Engineer: The target is a single-stranded DNA-binding protein from Alphaproteobacteria, with this sequence: MNNVNLAGRVAKDPETRGAVTTLIVATDRVKLRDGKTYVDDATGYTAKETEFHKVTCFNGLGKAGASRKKGDVVAITGRLHYSSWEDRDGVTRYGCEIIADKIDFF

The starting binder is a nanobody: EVQLVESGGGLVQPGGSLRLSCAASGFTFDDYFMSWVRQAPGKGLEWIGRIFDEWTIKYNPSLKSLVTISRDNSKNTLYLQMNSLRAEDTATYYCARTDILTPEMDYWGQGTTVTVSS

Modelled complex:
């Protein structure tokens, strides 16, 4: 089974190329120190870790994804896809993306 | 067409403060991390930190007590506030656009030079 569930916010306006739309979804997790939340000295807010996820949406989901805006709250159901390629300098690069099966809007 | 222009550098006395600016154009500014990096004369690059928004800021731990990174998305401008400057903070300071998914800095400014000296 390869199943991913995310709920987060659209971090930037979607990018669409043909029938393919790329979303960037940000998810937050509150950090703990000794089992408790704490204030991040750098920001003055509760310490959290934000992660950014590339979500690739095909066909009908591509259209649904393209209608989103930065700041929208979404839920994604999909699957992990890993890839690798060599860049122009011959260095191997790696990527991870989520191929969307379902997008829910709030 | 992407342009990043740093300003605000100059000569400052030890113990002084300075705010650097980075004016951005040619892209949707608030869709990217923005980073500060410095290079002291004869030294390598030293990462200062990056910012996406007011909740998503990361600093080099060795510098975090000396600097504050902020941005004003309505002015397409990135800021670096530096306090209690010492001679070792003499460097060329660069802003860079940083990819949201990877730590890659794909566009750099020309830099602004800060000299901390009596």
């Amino acid at each position: 089974m390869n199943n991913v569930n995310l709920a987060g916010r659209v971090a930037k306006d979607p990018e669409t190329r043909g029938a393919v739309t790329t979303l960037i979804v940000a998810t937050d997790r509150v950090k703990l120190r000794d089992g408790k939340t704490y204030v991040d000295d750098a920001t003055g807010y509760t310490a959290k870790e934000t992660e950014f996820h590339k979500v690739t949406c095909f066909n009908g989901l591509g259209k649904a994804g393209a209608s989103r805006k930065k700041g929208d709250v979404v839920a994604i159901t999909g699957r992990l896809h890993y890839s690798s390629w060599e860049d122009r300098d011959g260095v191997t690069r790696y990527g991870c993306e989520i191929i969307a099966d379902k997008i829910d809007f709030f | 067409e992407v342009q990043l222009v740093e300003s605000g550098g100059g000569l400052v006395q030890p113990g002084g403060s300075l705010r650097l600016s980075c004016a951005a154009s040619g892209f949707t500014f608030d869709d990217y991390f923005m980073s500060w990096v410095r290079q002291a004369p004869g030294k390598g690059l030293e990462w200062i930190g990056r910012i996406f928004d007011e909740w998503t800021i990361k600093y080099n731990p060795s510098l975090k007590s000396l600097v504050t990174i902020s941005r004003d998305n309505s002015k397409n401008t990135l800021y670096l506030q530096m306090n209690s400057l010492r001679a070792e903070d003499t460097a060329t300071y660069y802003c860079a656009r940083t990819d949201i998914l990877t730590p890659e800095m794909d566009y750099w400014g020309q830099g602004t030079t800060v000299t901390v000296s009596s």

How does it sit on the target?

Analyst: None of these binders has been made or assayed, so every structure and binding effect is a prediction. Numbering runs sequentially along each chain and follows no antibody scheme.

The binder's CDR3 residues Ile100 and Leu101 cover a hydrophobic patch formed by target Ile24 and Phe52, both in strands, and Leu101 also reaches target Lys54. In CDR1, Phe33 meets target Phe52, Asp31 rests against target Lys12, and Asp30 makes a salt bridge and a backbone hydrogen bond with target Lys70. In CDR2, the binder's own Phe52 touches target Ala11, while Trp55, Ile57 and Tyr59 line a target loop at Tyr45, Thr43 and Ala42, respectively.

Engineer: What happens with binder Trp55 to Arg?

Analyst: It is predicted to boost binding, and this mutant becomes the current lead. Arginine lies against target Tyr45 as tryptophan does, and neighbouring binder Glu54 gains a hydrogen bond to that tyrosine. A flexible side chain may keep the ring covered while letting its neighbour approach.

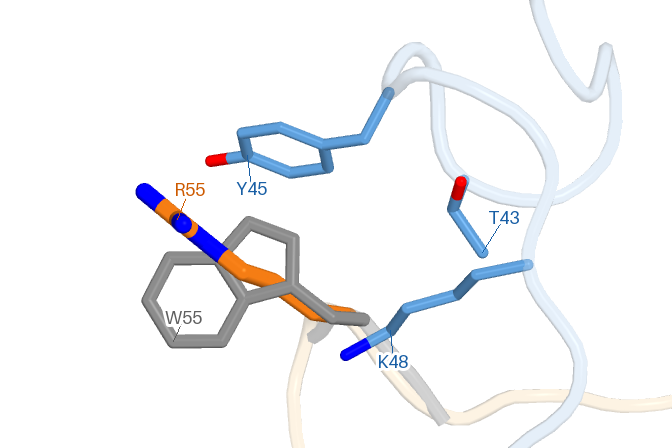
Trp55 to Arg is shown with the old side chain in gray, the new one in orange, and target Thr43, Tyr45 and Lys48 in blue. In every panel, a dashed line is a polar contact in that particular model; some don't hold up in repeat predictions, and the text doesn't count them.

Engineer: And Asp31 to Gly, in CDR1?

Analyst: The prediction is essentially unchanged, so the mutation is not kept. Glycine gives up most of the contact with target Lys12, while binder Glu104 gains a salt bridge to target Arg93. The aspartate seems dispensable here.

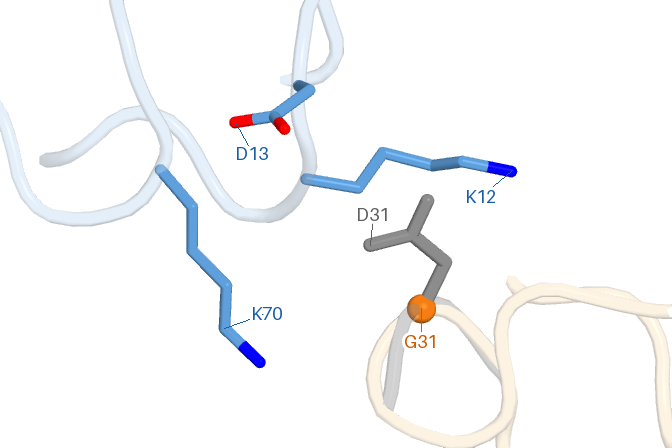
Asp31 to Gly is shown beside target Lys12, Asp13 and Lys70.

Engineer: What about Asp31 to Ile at the same spot?

Analyst: That mutant comes out far behind in the prediction. Aspartate leans on target Lys12, but with isoleucine the binder has no reliable placement, so there are no new contacts to explain the drop. Asp31 stays.

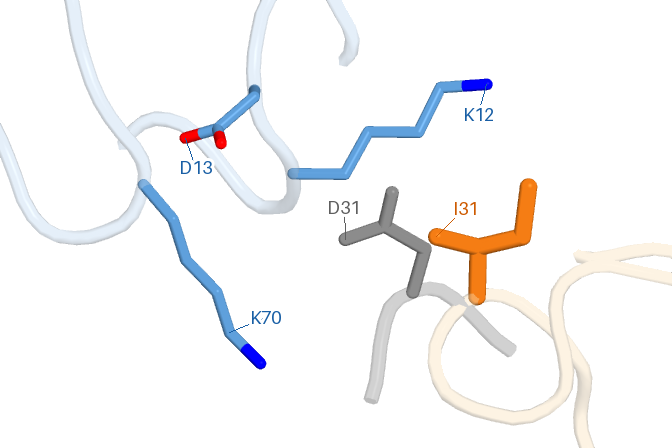
Asp31 to Ile appears with target Lys12, Asp13 and Lys70.

Engineer: How do binder Phe52 to Tyr and Ile100 to Leu do together?

Analyst: The pair comes out ahead in the prediction, and both enter the current lead. Tyrosine keeps the ring's contacts with target Ala11 and Phe52 and adds a hydrogen bond to the Ala11 backbone. Leucine holds on to target Ile24 and Phe52 and extends to Ala11 and Lys12. Binder Thr56 also meets target Thr50, and binder Glu104 pairs with target Arg93. The added hydroxyl and the shifted branch point could each help, but their effects cannot be separated.

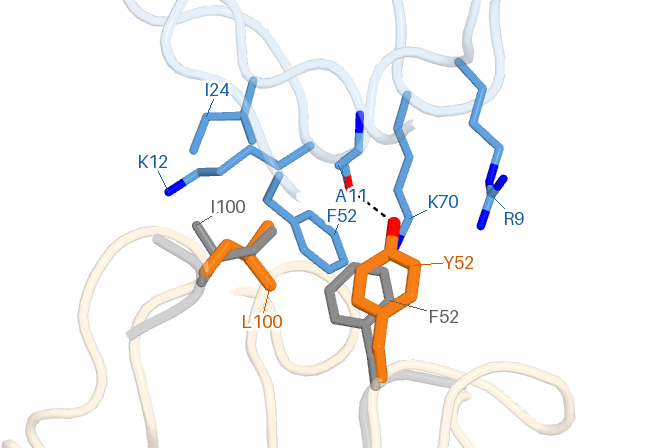
Phe52 to Tyr and Ile100 to Leu are shown among target Ala11, Lys12, Ile24 and Phe52.

Engineer: What does Arg55 to Tyr do in CDR2?

Analyst: Predicted binding holds level, and arginine remains. Either side chain lies against target Tyr45, which suggests that this contact does not require a positive charge.

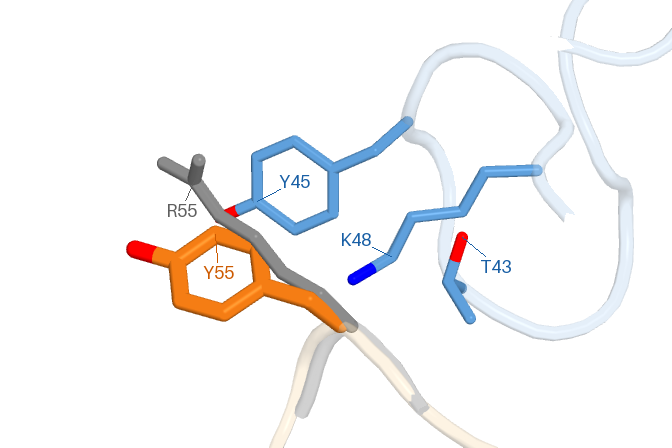
Arg55 to Tyr is drawn with target Thr43, Tyr45 and Lys48.

Engineer: And Ile57 to Leu, further along that binder loop?

Analyst: It makes no real difference to the prediction and is not adopted. Leucine keeps the contact with target Thr43 and adds Ala42, while binder Asp31 ends up near target Asp13, another negative charge. Those effects may offset each other, or both may be minor.

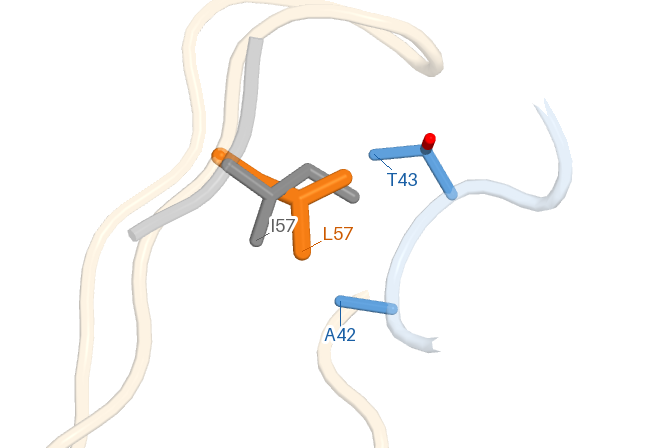
Ile57 to Leu is shown next to target Ala42 and Thr43.

Engineer: What if Asp31 to Gly goes into the binder now that it carries Tyr52 and Leu100?

Analyst: Here it is predicted to boost binding, and it joins the current lead. Aspartate's contact with target Lys12 and its salt bridge to Lys70 give way to a glycine that only grazes Ala11 and Lys12. However, binder Asp30 now nestles against target Lys70, and binder Tyr32 hydrogen-bonds to target Lys12. Removing the side chain may let these neighbours settle. The same mutation is neutral in the earlier design, so its value appears to depend on the surrounding residues.

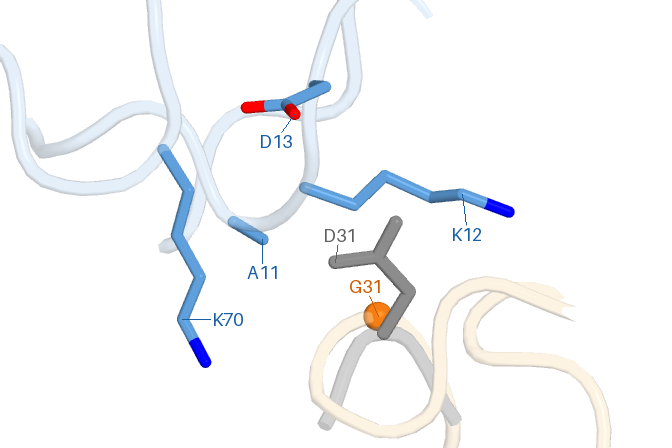
Asp31 to Gly is shown with target Ala11, Lys12, Asp13 and Lys70.

Engineer: How about binder Thr56 to Ser with Leu100 to Arg?

Analyst: Together they are predicted to diminish binding sharply. In the current lead, Thr56 hydrogen-bonds to target Lys48, and Leu100 fits among target Ala11, Lys12, Ile24 and Phe52. The mutant finds no convincing bound arrangement. A positive charge on a hydrophobic patch beside a lysine is a plausible cause, though the serine may contribute. Neither is kept.

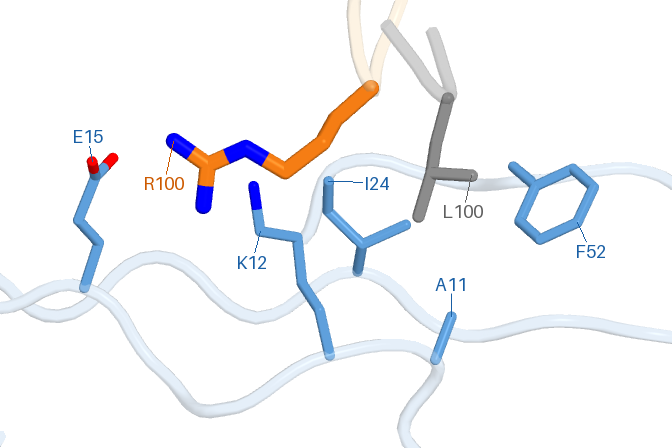
Leu100 to Arg is laid onto the earlier design's pose, near target Ala11, Lys12, Glu15, Ile24 and Phe52.

Engineer: And binder Leu100 to Trp alone?

Analyst: This one falls far behind in the prediction, so leucine stays. Its fit against target Ile24 and Phe52 gives way to an uncertain placement of the whole binder. Tryptophan is hydrophobic too, so the likely problem is that its large, rigid rings do not fit.

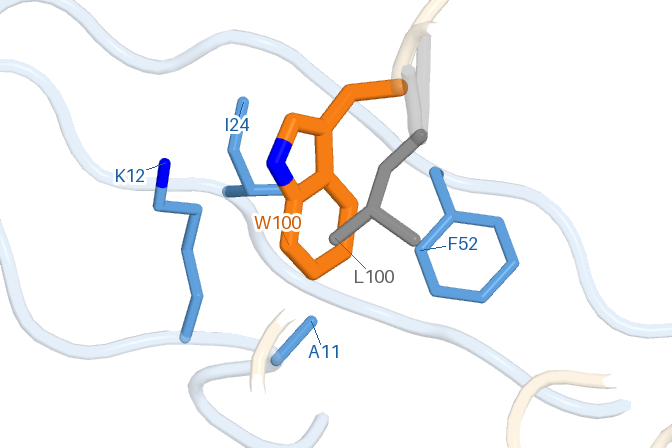
Leu100 to Trp appears among target Ala11, Lys12, Ile24 and Phe52.

Engineer: What about Leu100 to Val with Leu101 to Glu, both in CDR3?

Analyst: The combination is predicted to diminish binding greatly and is dropped. Valine retains target Lys12, Ile24 and Phe52 but loses Ala11. Glutamate still touches target Ile24, loses Phe52 and Lys54, and sits close to negatively charged Glu15. Binder Glu101 and Asp99 both form salt bridges to target Lys12, while binder Tyr32 loses its hydrogen bond there. The new charge pairs apparently cannot make up for the lost hydrophobic cover, though neither mutation can be blamed alone.

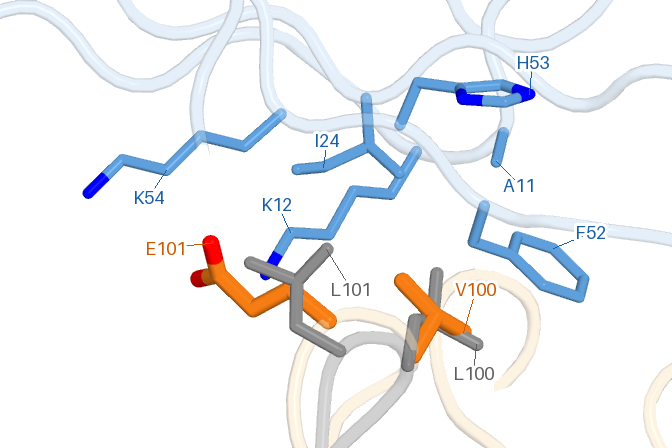
Leu100 to Val and Leu101 to Glu are shown with target Ala11, Lys12, Ile24, Phe52 and Lys54.

Engineer: Back in CDR1, what does Gly31 to Phe do?

Analyst: It comes out about even in the prediction, and glycine is retained. The ring reaches target Lys12, Asp13 and Lys70, well beyond glycine's light touch, but binder Tyr32 loses its hydrogen bond to Lys12. That looks like an even trade. It also suggests that bulk alone does not explain the isoleucine result.

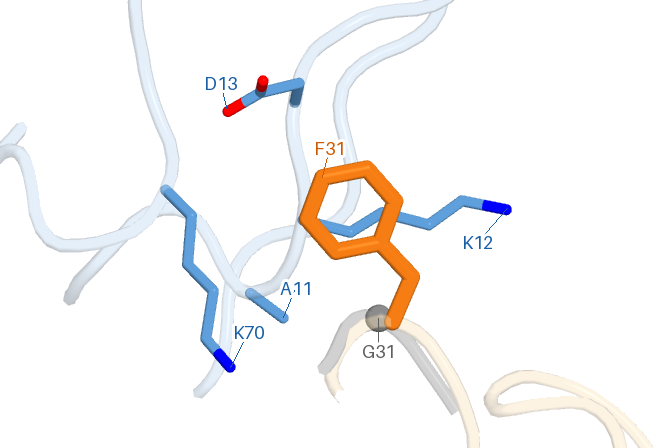
Gly31 to Phe is drawn beside target Ala11, Lys12, Asp13 and Lys70.

Engineer: How does binder Arg55 to Asn fare?

Analyst: It comes out behind in the prediction and is set aside. Both residues touch target Tyr45, so the contacts do not explain the difference. Perhaps the short, polar asparagine covers the ring less well.

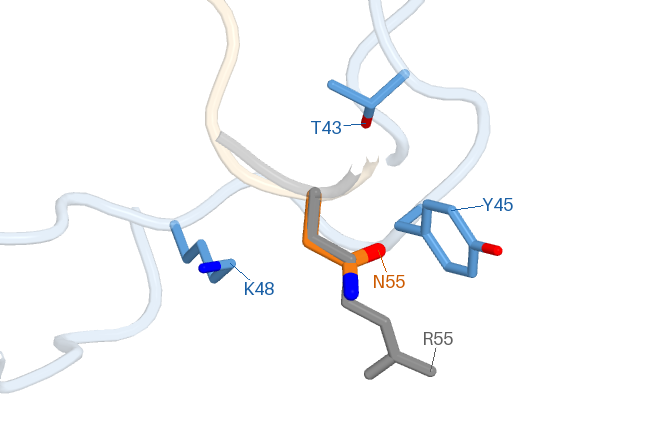
Arg55 to Asn is shown near target Thr43, Tyr45 and Lys48.

Engineer: And Arg55 to Gly at that position?

Analyst: Glycine is predicted to diminish binding severely, so arginine stays. No side chain is left to lie on target Tyr45, and the complex cannot be modelled with confidence. Glycine may also make the binder loop too flexible.

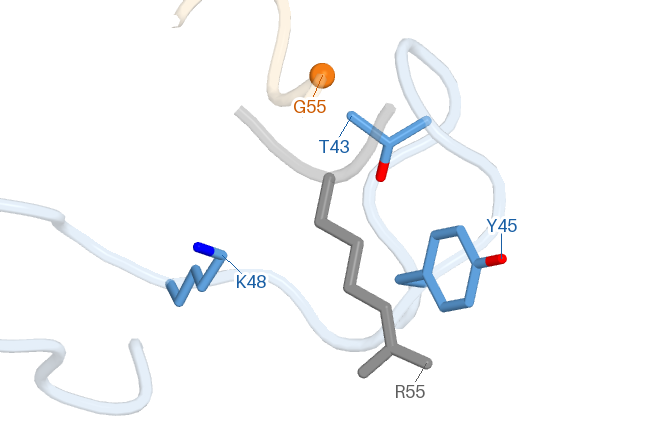
Arg55 to Gly is laid onto the earlier design's pose, with target Thr43, Tyr45 and Lys48.

Engineer: What about binder Arg55 to Met?

Analyst: The prediction is roughly a tie, leaving the current lead in place. Methionine keeps the contact with target Tyr45 and adds Lys48. Binder Glu54 comes to rest on Tyr45, while binder Thr56 loses its hydrogen bond to Lys48. With arginine, tyrosine and methionine alike, reach seems to matter more than charge, although tryptophan may be too bulky.

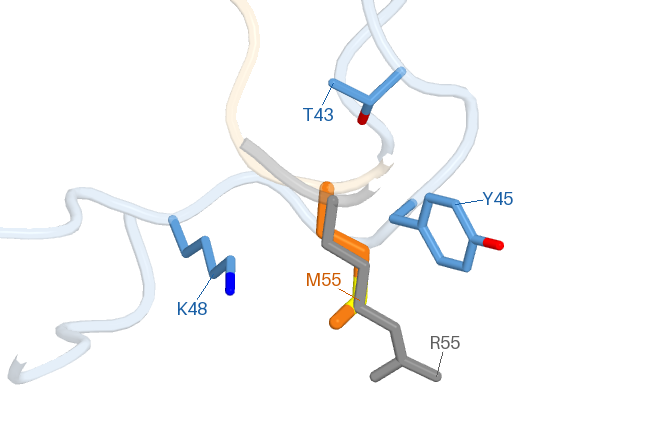
Arg55 to Met appears beside target Thr43, Tyr45 and Lys48.

Engineer: How does binder Tyr52 to Arg do alongside Leu101 to Phe?

Analyst: The pair comes out far behind in the prediction, and neither mutation is kept. In the current lead, Tyr52 hydrogen-bonds to the target Ala11 backbone and rests on target Ala11 and Phe52, while Leu101 covers target Ile24, Phe52 and Lys54. The mutant has no dependable placement. Arginine may be a poor match for that nonpolar surface, or phenylalanine may crowd the space leucine fills, so either mutation could be responsible.

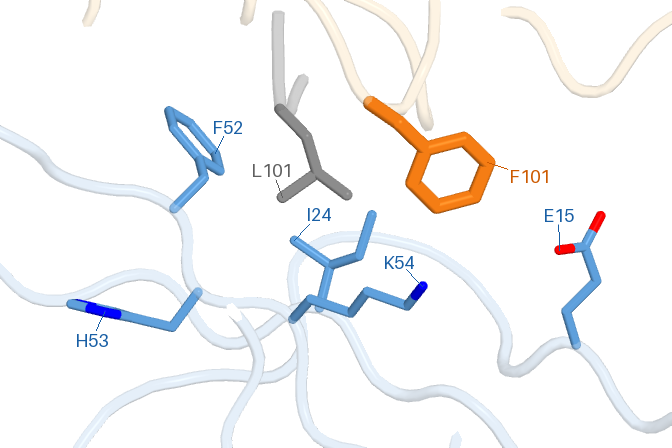
Leu101 to Phe is laid onto the earlier design's pose, near target Ile24, Phe52 and Lys54.

Engineer: What happens when binder Asp30 to Ile is combined with Ile57 to Leu?

Analyst: That mutant comes out behind in the prediction and is not carried forward. Ile30 still touches target Lys70 but lacks the salt bridge and backbone hydrogen bond, although binder Tyr52 gains a hydrogen bond to that lysine. Leu57 again spans target Ala42 and Thr43. Since Ile57 to Leu is neutral alone in an earlier design, losing the aspartate is the likelier cause.

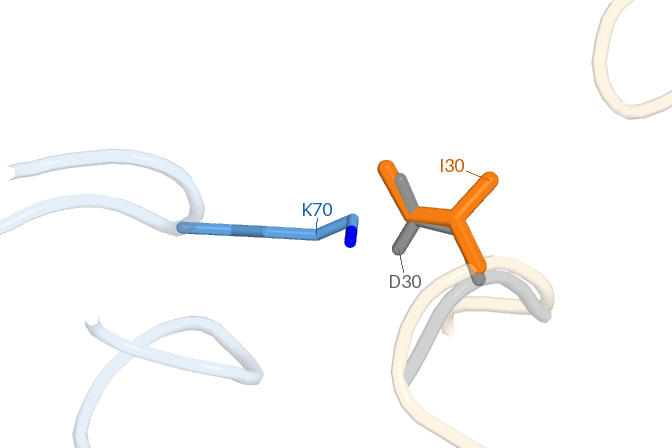
Asp30 to Ile is shown beside target Lys70.

Engineer: And Phe33 to Asn, in CDR1?

Analyst: It is predicted to diminish binding, so phenylalanine stays. The ring rests on target Phe52, whereas asparagine makes no lasting contact with the target. Binder Asp30 also loses its packing against target Lys70, Tyr32 its hydrogen bond to target Lys12, and Leu100 its contact with target Ala11. The ring may therefore help seat both CDR1 and CDR3.

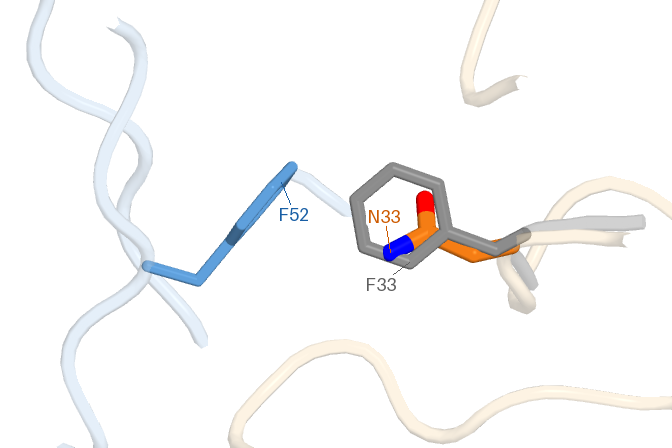
Phe33 to Asn is shown opposite target Phe52.

Engineer: Which design is best overall?

Analyst: The one carrying Asp31 to Gly, Phe52 to Tyr, Trp55 to Arg and Ile100 to Leu. It comes out far ahead of the start in the prediction, with a confidently modelled interface. Its sequence is: EVQLVESGGGLVQPGGSLRLSCAASGFTFDGYFMSWVRQAPGKGLEWIGRIYDERTIKYNPSLKSLVTISRDNSKNTLYLQMNSLRAEDTATYYCARTDLLTPEMDYWGQGTTVTVSS

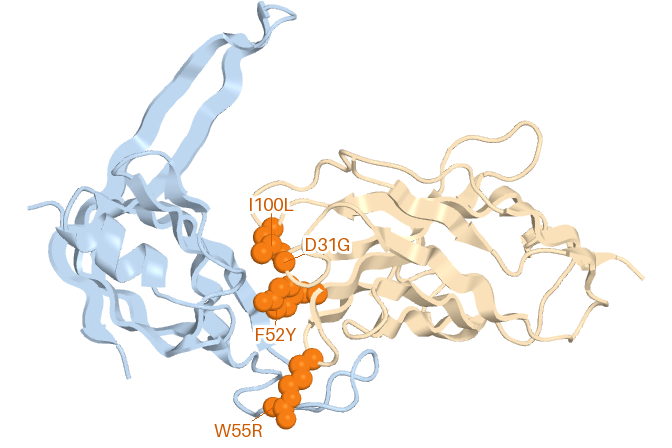
The whole final complex is shown with the target in pale blue, the binder in pale orange, and the side chains that differ from the start as orange spheres.

Engineer: What does this target want from a binder?

Analyst: The predictions favor hydrophobic cover over target Ile24 and Phe52, supplied by binder leucines at 100 and 101 and phenylalanine at 33. Around that core, they favor binder Tyr52 bonding to the target Ala11 backbone, Asp30 pairing with target Lys70, and arginine, methionine or tyrosine at 55 against target Tyr45. Binder position 31 accepts glycine or phenylalanine, and 57 accepts isoleucine or leucine. The predictions argue against isoleucine at 31, asparagine at 33, short side chains at 55 and tryptophan at 100. Charges at 100 or 101 also look unfavorable, though that evidence comes only from paired mutations.